The binder covers a helical surface of FlgN, a flagellar protein from Clostridium, where nonpolar side chains lie among lysines, arginines and acidic residues. It is a nanobody (VHH), and all three of its binding loops, CDR1 to CDR3, reach this surface. The structures are models, and computation, not experiment, decides whether a change strengthens, weakens or maintains binding.

Target sequence: MKEELKDIMVKEYNALKNLLNSLDKQHQLFLQNDIFALENMVKVIENNNKSIAELEVERRKLVGANSMKDIINVFKDEELENNYRDINMLLQEIKFQKDSNELLFKQGLVFTNRVLNIFSPNRNLKTYNSLGKIGR

Starting binder: QVQLVETGGGLVQAGGSLRLSCAASGNILSSYDNGWFRQAPGKQRELVAAIYSGSITYYADSVKGRFTISRDNTKGSVYLQMNSLKPEDTAVYYCAAGLALSEGVAIDYWGRGTQVTVSS

In silico complex, binder last:
Amino acid sequence: MKEELKDIMVKEYNALKNLLNSLDKQHQLFLQNDIFALENMVKVIENNNKSIAELEVERRKLVGANSMKDIINVFKDEELENNYRDINMLLQEIKFQKDSNELLFKQGLVFTNRVLNIFSPNRNLKTYNSLGKIGR
Amino acid sequence: QVQLVETGGGLVQAGGSLRLSCAASGNILSSYDNGWFRQAPGKQRELVAAIYSGSITYYADSVKGRFTISRDNTKGSVYLQMNSLKPEDTAVYYCAAGLALSEGVAIDYWGRGTQVTVSS
């Protein structure tokens, strides 16, 4: 059980790392305005999430109702503790990257409006209502 | 701030059924894995059911076969159908959304909870 748990956690870490890499690529594709690649990235990210979910299910089946903190305290295994810590740190990094990408999408809309205002003959009169078709 | 709101809790006789609903401002539930946790008095909060990407589900052994989690991506709602309820199911039930539904370490959003009481 301990070695099987270590194997699952390593796989989960790698799946989470793949998600982070995909989010980083999503960030770059947004900056490039590559709409077709962004659409394809949706599928890639969905597959990353599916892999993570399958591993979470495997881990939960193995540990049952026990918390990972309690399991680590029972086994007192340094490798398990390091894996758990690394996964938690990676989850925080993923959250920050997701938030950054979402903010970038919002700033991209604002930036587009600023560019249009600069080139408009009456740049101070352009309103965000004319861009409402983009949505939130 | 986004809030998750649980509804559908209440008092029910043993053997009865309840359906919990979870909604969020905006459509954020479709962007995350979703789960239901519960906390009985004097016990730690436990994951009861989860729904992941690709319609993959998890159920705690104590509820397997009796509870069903589902998600309506059109409405952005998550449901927990609880059948054949037992007094042991009495707890506050929390809706959660996050990337990895493990002991709450990476849960991005929690609901306030809804009380479920099962009388014998």

Numbering runs sequentially along each chain, not by an antibody scheme. Every step changes the best design so far and is compared with it.

## Step 1: Positions 52, 99 and 100

Binder Y52 in CDR2 lies against target A53, E56 and V57. In CDR3, L99 meets target I94 and K98, and A100 meets target L91. What follows from Y52->F, L99->I and A100->I?

Prediction: The modelled interface deteriorates, and no reliable binding arrangement emerges. Adjacent branched isoleucines may strain the loop, but no single change can be blamed.

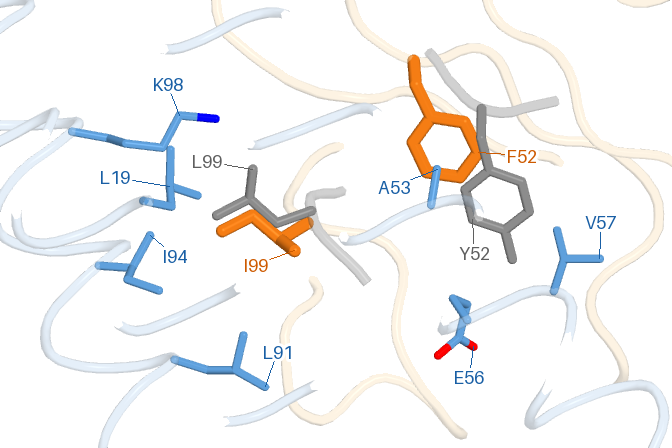
L99->I and Y52->F near target A53, E56, V57, I94 and K98, with old side chains gray, new ones orange and target residues blue. Only one of the repeated predictions is pictured each time, with dashes for its possible hydrogen bonds; the description keeps to bonds found in a majority of the models.

## Step 2: Position 53

Binder S53 in CDR2 rests against target N49. What does S53->L do?

Prediction: The modelled interface holds level. Leucine keeps the same partner, whose polar amide probably offers little to a larger hydrophobic group. Serine stays.

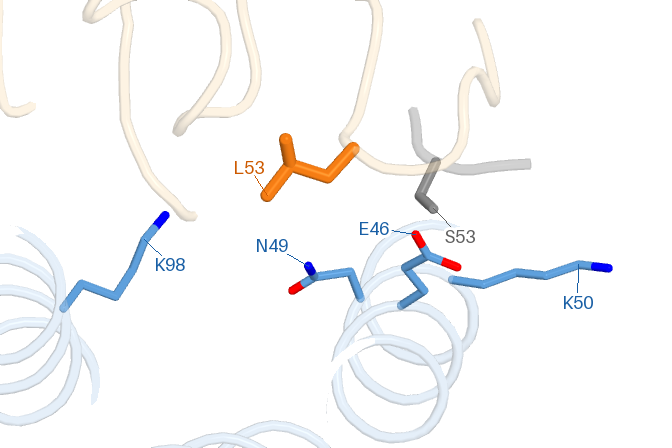
S53->L with target E46, N49 and K50.

## Step 3: Positions 32, 100 and 108

Binder Y32 in CDR1 leans on target K98, A100 meets target L91, and D108 in CDR3 forms a salt bridge with target K95. How do Y32->V, A100->L and D108->N fare?

Prediction: Modelled binding is about the same. V32 has no stable partner, while L100 and N108 only graze target E56 and K95, respectively. New contacts, including binder L101 with target E56 and L91, may offset the losses. The changes are dropped.

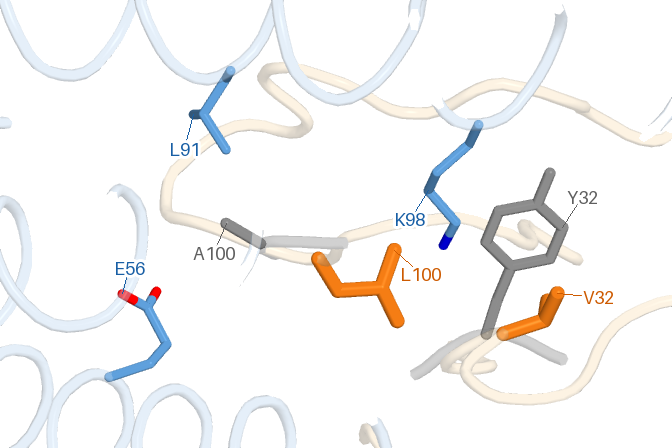
A100->L and Y32->V with target E56, L91 and K98.

## Step 4: Position 103

Binder E103 in CDR3 pairs with target R60, touches S67 and M68, and hydrogen-bonds to the M68 backbone. What happens with E103->G?

Prediction: The variant is predicted to bind more weakly, and its placement is uncertain. Glycine cannot make those side-chain interactions and may also loosen the loop.

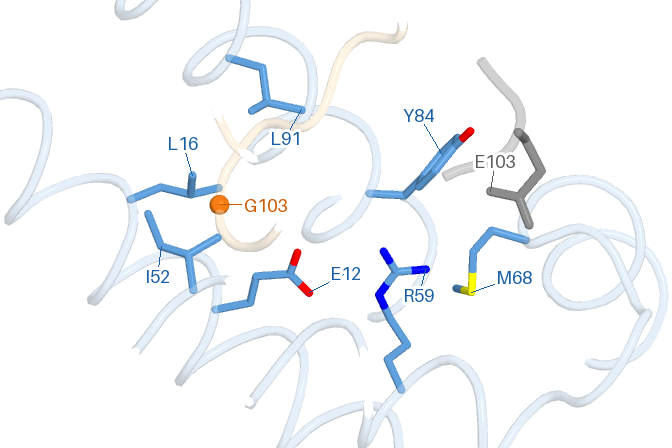
E103->G laid onto the earlier design's pose, with target R59, M68 and Y84.

## Step 5: Position 105

Binder V105 in CDR3 sits against target N88. What is the effect of V105->W?

Prediction: The modelled interface deteriorates. No dependable structure shows why, though the large indole ring may not fit here.

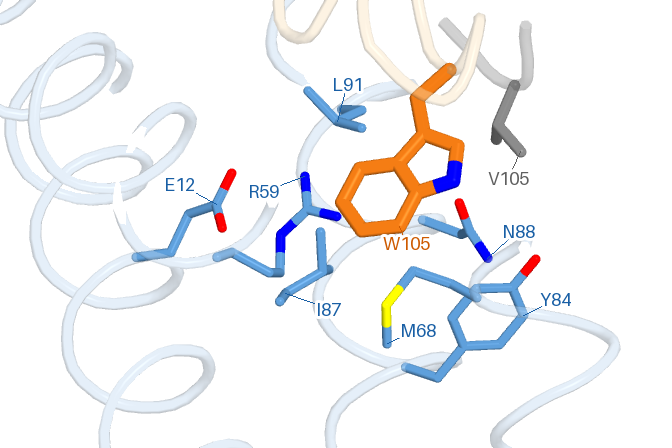
V105->W with target Y84, I87, N88 and L91.

## Step 6: Positions 52, 56 and 99

Binder Y52 covers target A53, E56 and V57, I56 in CDR2 touches target K50 and E54, and L99 meets target I94 and K98. What comes of Y52->E, I56->V and L99->W?

Prediction: Modelled binding is much weaker, with no trustworthy placement. A carboxylate near target E56 could be repelled and tryptophan could crowd CDR3, but these effects cannot be separated.

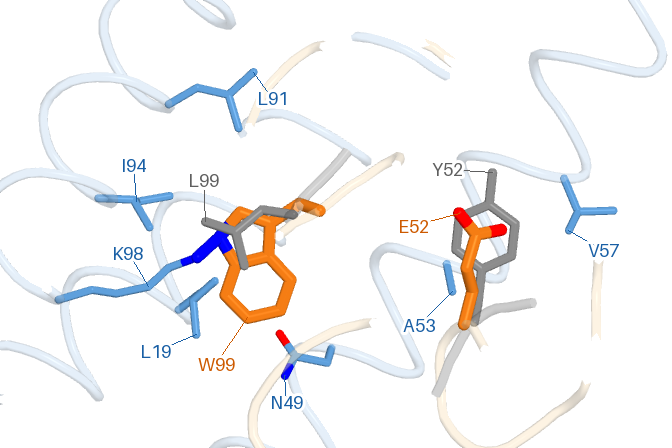
L99->W and Y52->E with target A53, V57, I94 and K98.

## Step 7: Positions 53, 100 and 102

Binder S53 touches target N49, A100 touches target L91, and S102 in CDR3 hydrogen-bonds to target R59. How does the design respond to S53->Y, A100->P and S102->D?

Prediction: It is expected to bind more weakly, and its position on the target is unresolved. Proline's restricted backbone is one possible cause. The starting design remains the best so far.

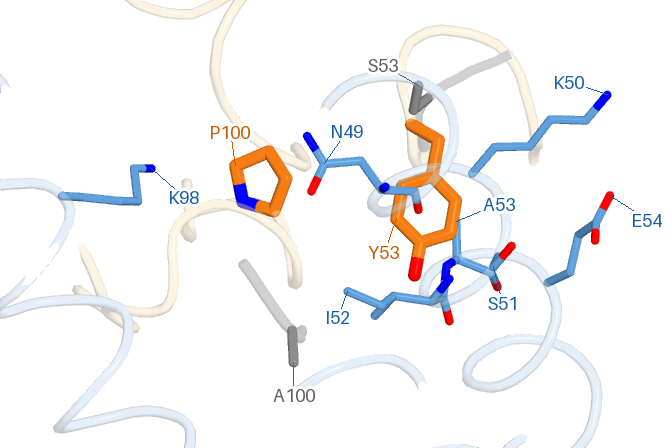
S53->Y and A100->P laid onto the earlier design's pose, with target N49, K50, I52 and A53.

## Step 8: Position 102

Binder S102 offers its hydroxyl to target R59. What does S102->Y do alone?

Prediction: The modelled interface improves greatly. Tyrosine hydrogen-bonds to target E12 and R59 and nestles against both, as well as M68, Y84 and I87, while its backbone bonds to Y84. The ring probably fills nonpolar space that serine left empty, with its hydroxyl still serving polar neighbours. Binder V105 loses touch with target N88. This becomes the best design so far.

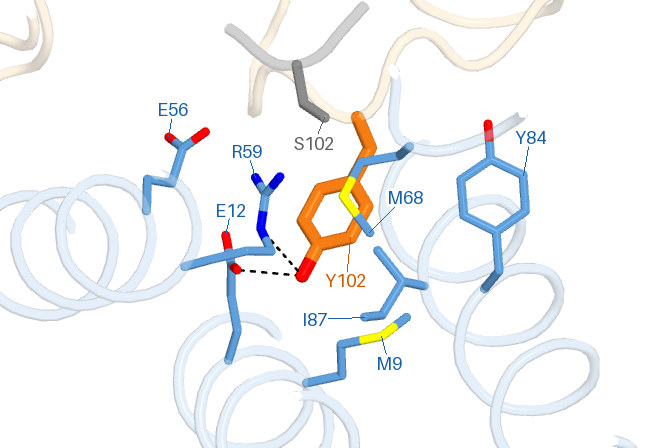
S102->Y with target E12, R59, M68, Y84 and I87.

## Step 9: Position 105

Binder V105 now has no consistent target partner. What follows from V105->L?

Prediction: Modelled binding weakens. Leucine reaches target N88, but binder Y102 loses its backbone hydrogen bond to target Y84. As tryptophan also fared worse, extra bulk here may disturb the loop. Valine stays.

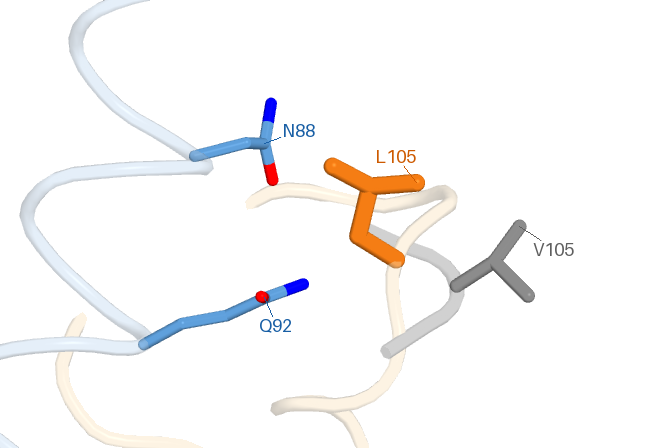
V105->L with target N88 and Q92.

## Step 10: Positions 32, 100 and 101

Binder Y32 now brushes target K95, A100 rests on target L91, and the backbone of L101 hydrogen-bonds to target E56 and R60. What do Y32->K, A100->M and L101->V bring?

Prediction: The design is predicted to bind much more tightly. The binder resettles, and K32 forms a salt bridge with target E102, despite the like charge of nearby target K98. V101 lies against target E56 and L91, whereas M100 only skims E56. Binder L99 reaches target L19, and the Y102 backbone takes over the bonds to target E56 and R60. Charge pairing and a better-seated loop may both contribute, though no change is isolated. All three join the best design so far.

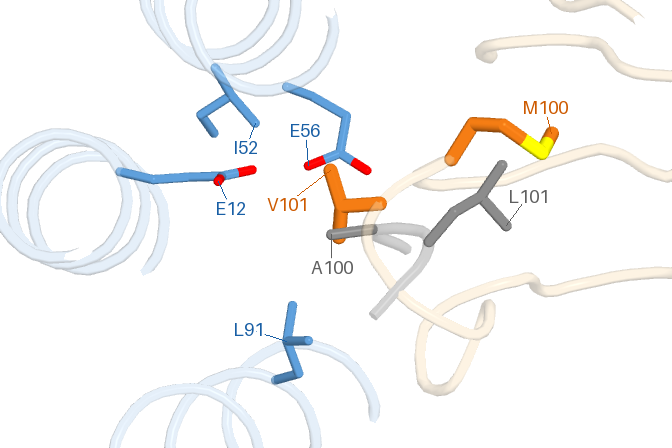
L101->V and A100->M with target I52, E56 and L91.

## Step 11: Position 98

Binder G98 in CDR3 makes only glancing contact with target K98. What happens with G98->N?

Prediction: The modelled interface deteriorates sharply. Asparagine finds no lasting partner and the binder moves, separating its K32, L99 and V101 from target E102, L19 and L91, respectively. The loop may need glycine's small size or backbone freedom.

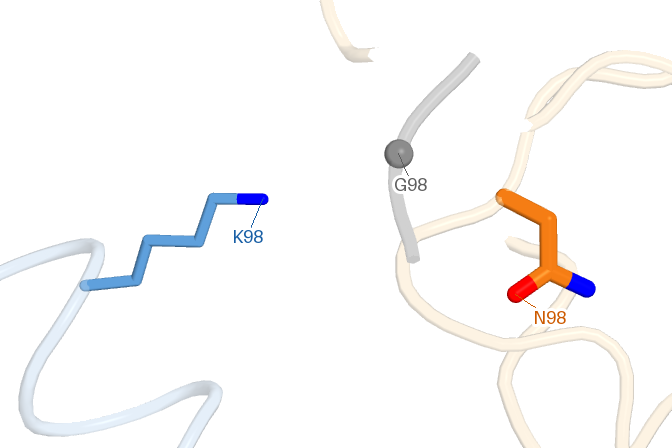
G98->N with target K98.

## Step 12: Positions 56, 106 and 109

Binder I56 touches target E54. In CDR3, the A106 backbone hydrogen-bonds to target K98, and Y109 grazes target E102. How do I56->Y, A106->K and Y109->S fare?

Prediction: Much weaker binding is predicted, without a reliable placement. A lysine near target K98 might be repelled, but the cause remains open. The step 10 design stands.

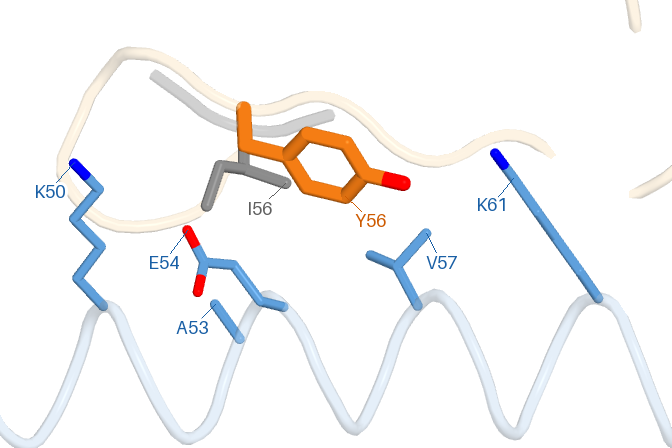
I56->Y laid onto the earlier design's pose, with target K50, E54 and V57.

## Step 13: Position 108

Binder D108 forms salt bridges with target K95 and K98, close to the acidic target residues D99 and E102. What does D108->E do?

Prediction: Modelled binding is essentially unchanged. Glutamate pairs with K98 but no longer with K95, and binder A106 trades its bond to target K98 for contact with L91. Keeping the negative charge seems sufficient. Aspartate stays.

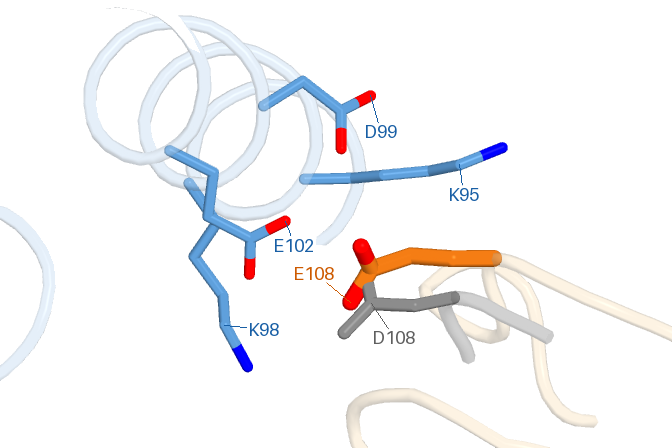
D108->E with target K95, K98, D99 and E102.

## Step 14: Position 108 again

Binder D108 still bridges target K95 and K98. What is the effect of D108->A?

Prediction: The design is expected to bind far more weakly. Alanine makes no stable contact, and binder K32 also loses its salt bridge to target E102. Pairing with the lysines apparently outweighs repulsion from the nearby acids. Neutral asparagine was tolerated in step 3, but alongside other changes and before D108 reached K98.

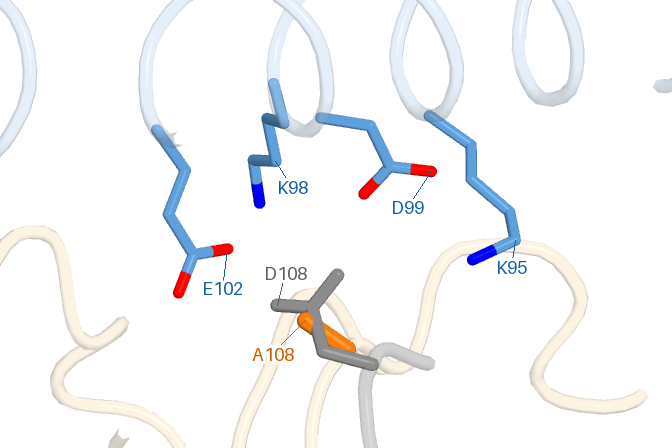
D108->A with target K95, K98, D99 and E102.

## Step 15: Position 98

Binder G98 lies just within reach of target K98. What comes of G98->L?

Prediction: Modelled binding falls steeply. The binder adopts a different orientation, and leucine gains no regular partner. Polar and nonpolar replacements have both fared badly, suggesting that glycine matters for loop shape. It stays.

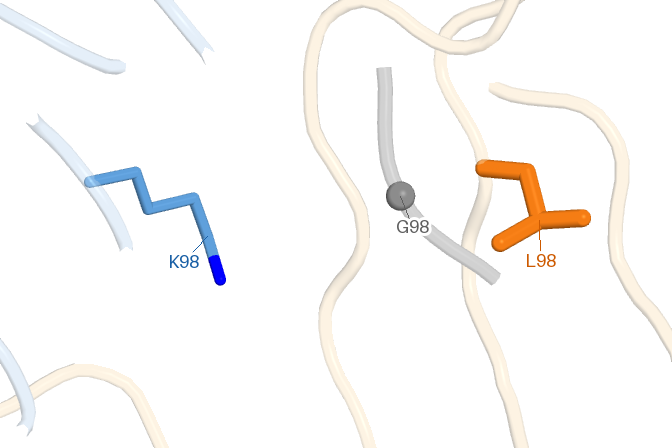
G98->L with target K98.

## Step 16: Positions 99, 102 and 108

Binder L99 touches target L19, and D108 pairs with target K95 and K98. Binder Y102 hydrogen-bonds to target E12 and lies among R59, M68, Y84, I87 and L91. What follows from L99->I, Y102->H and D108->G?

Prediction: The modelled interface deteriorates severely, and the binder is displaced. Histidine keeps most of tyrosine's partners except L91, isoleucine scarcely reaches L19, and glycine loses the salt bridges. Given step 14, the missing charge could explain much of this, although the other changes may contribute. None is kept.

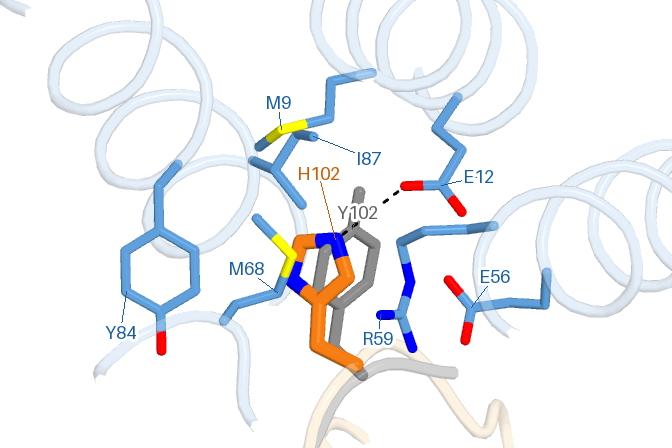
Y102->H with target E12, R59, M68, Y84 and I87.

## Step 17: Position 102

Binder Y102 spans target E12, R59, M68, Y84, I87 and L91, with backbone bonds to E56 and R60. What does Y102->N do?

Prediction: Weaker binding is predicted. Asparagine keeps the backbone bonds, touches Y84 and hydrogen-bonds to target R59 and N88, but loses E12, M68, I87 and L91. Like serine, it seems too small to fill the site. Tyrosine stays.

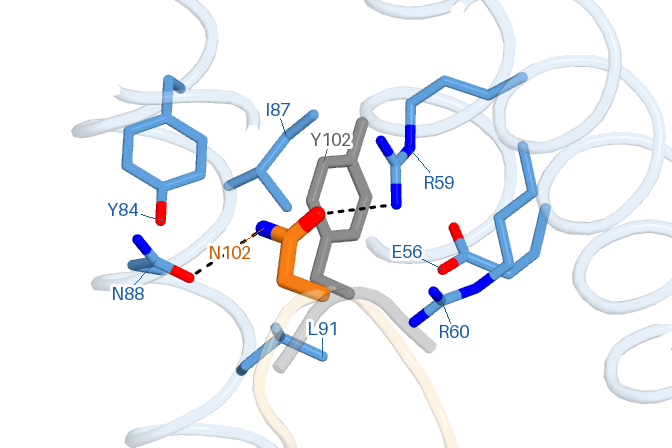
Y102->N with target R59, Y84, I87, N88 and L91.

## Step 18: Position 58

Binder Y58 in CDR2 lies against target R60. What happens with Y58->F?

Prediction: The modelled interface is about as good as before. Phenylalanine keeps the R60 contact, so the hydroxyl appears dispensable. The change is not carried forward.

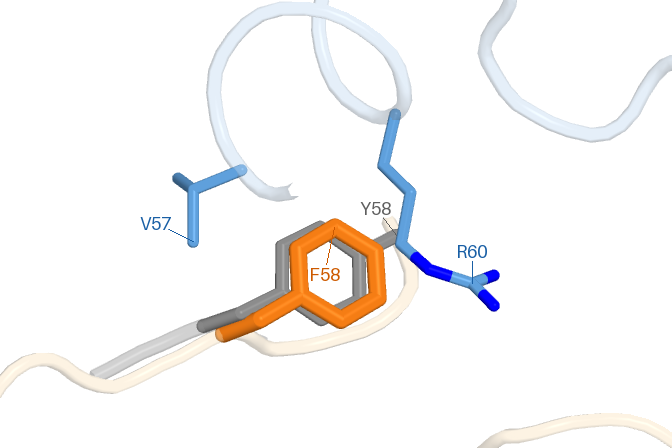
Y58->F with target V57 and R60.

## What the target asks of a binder

The best design overall comes from step 10 and carries Y32->K, A100->M, L101->V and S102->Y. It is predicted to bind much more tightly than the start, with a confidently modelled interface.

Final binder: QVQLVETGGGLVQAGGSLRLSCAASGNILSSKDNGWFRQAPGKQRELVAAIYSGSITYYADSVKGRFTISRDNTKGSVYLQMNSLKPEDTAVYYCAAGLMVYEGVAIDYWGRGTQVTVSS

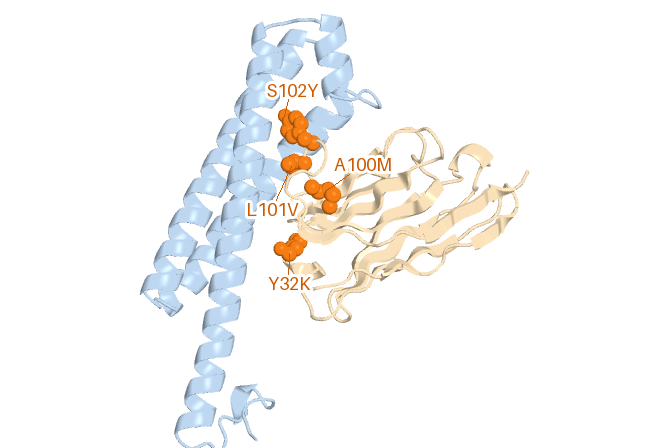
The final complex, with the target pale blue, the binder pale orange and side chains that differ from the start as orange spheres.

The predictions favor an interface carried by CDR3. Binder position 102 prefers tyrosine, whose ring sits among target M68, Y84, I87 and L91 and whose hydroxyl can reach E12. Position 108 suits aspartate or glutamate facing the lysine patch of target K95 and K98, and binder position 98 calls for glycine.

Binder K32, M100 and V101 are favored as a set, with lysine opposite target E102 and valine against target L91. In CDR2, Y52 covers target A53, E56 and V57, though it was never changed alone. There is some latitude at 53, which accepts leucine, and at 58, which accepts phenylalanine.

The predictions argue against a side chain at binder position 98, a small polar residue at 102, or alanine at 108. In the earlier designs where they were tried, glycine at 103 and larger residues at 105 also weakened modelled binding.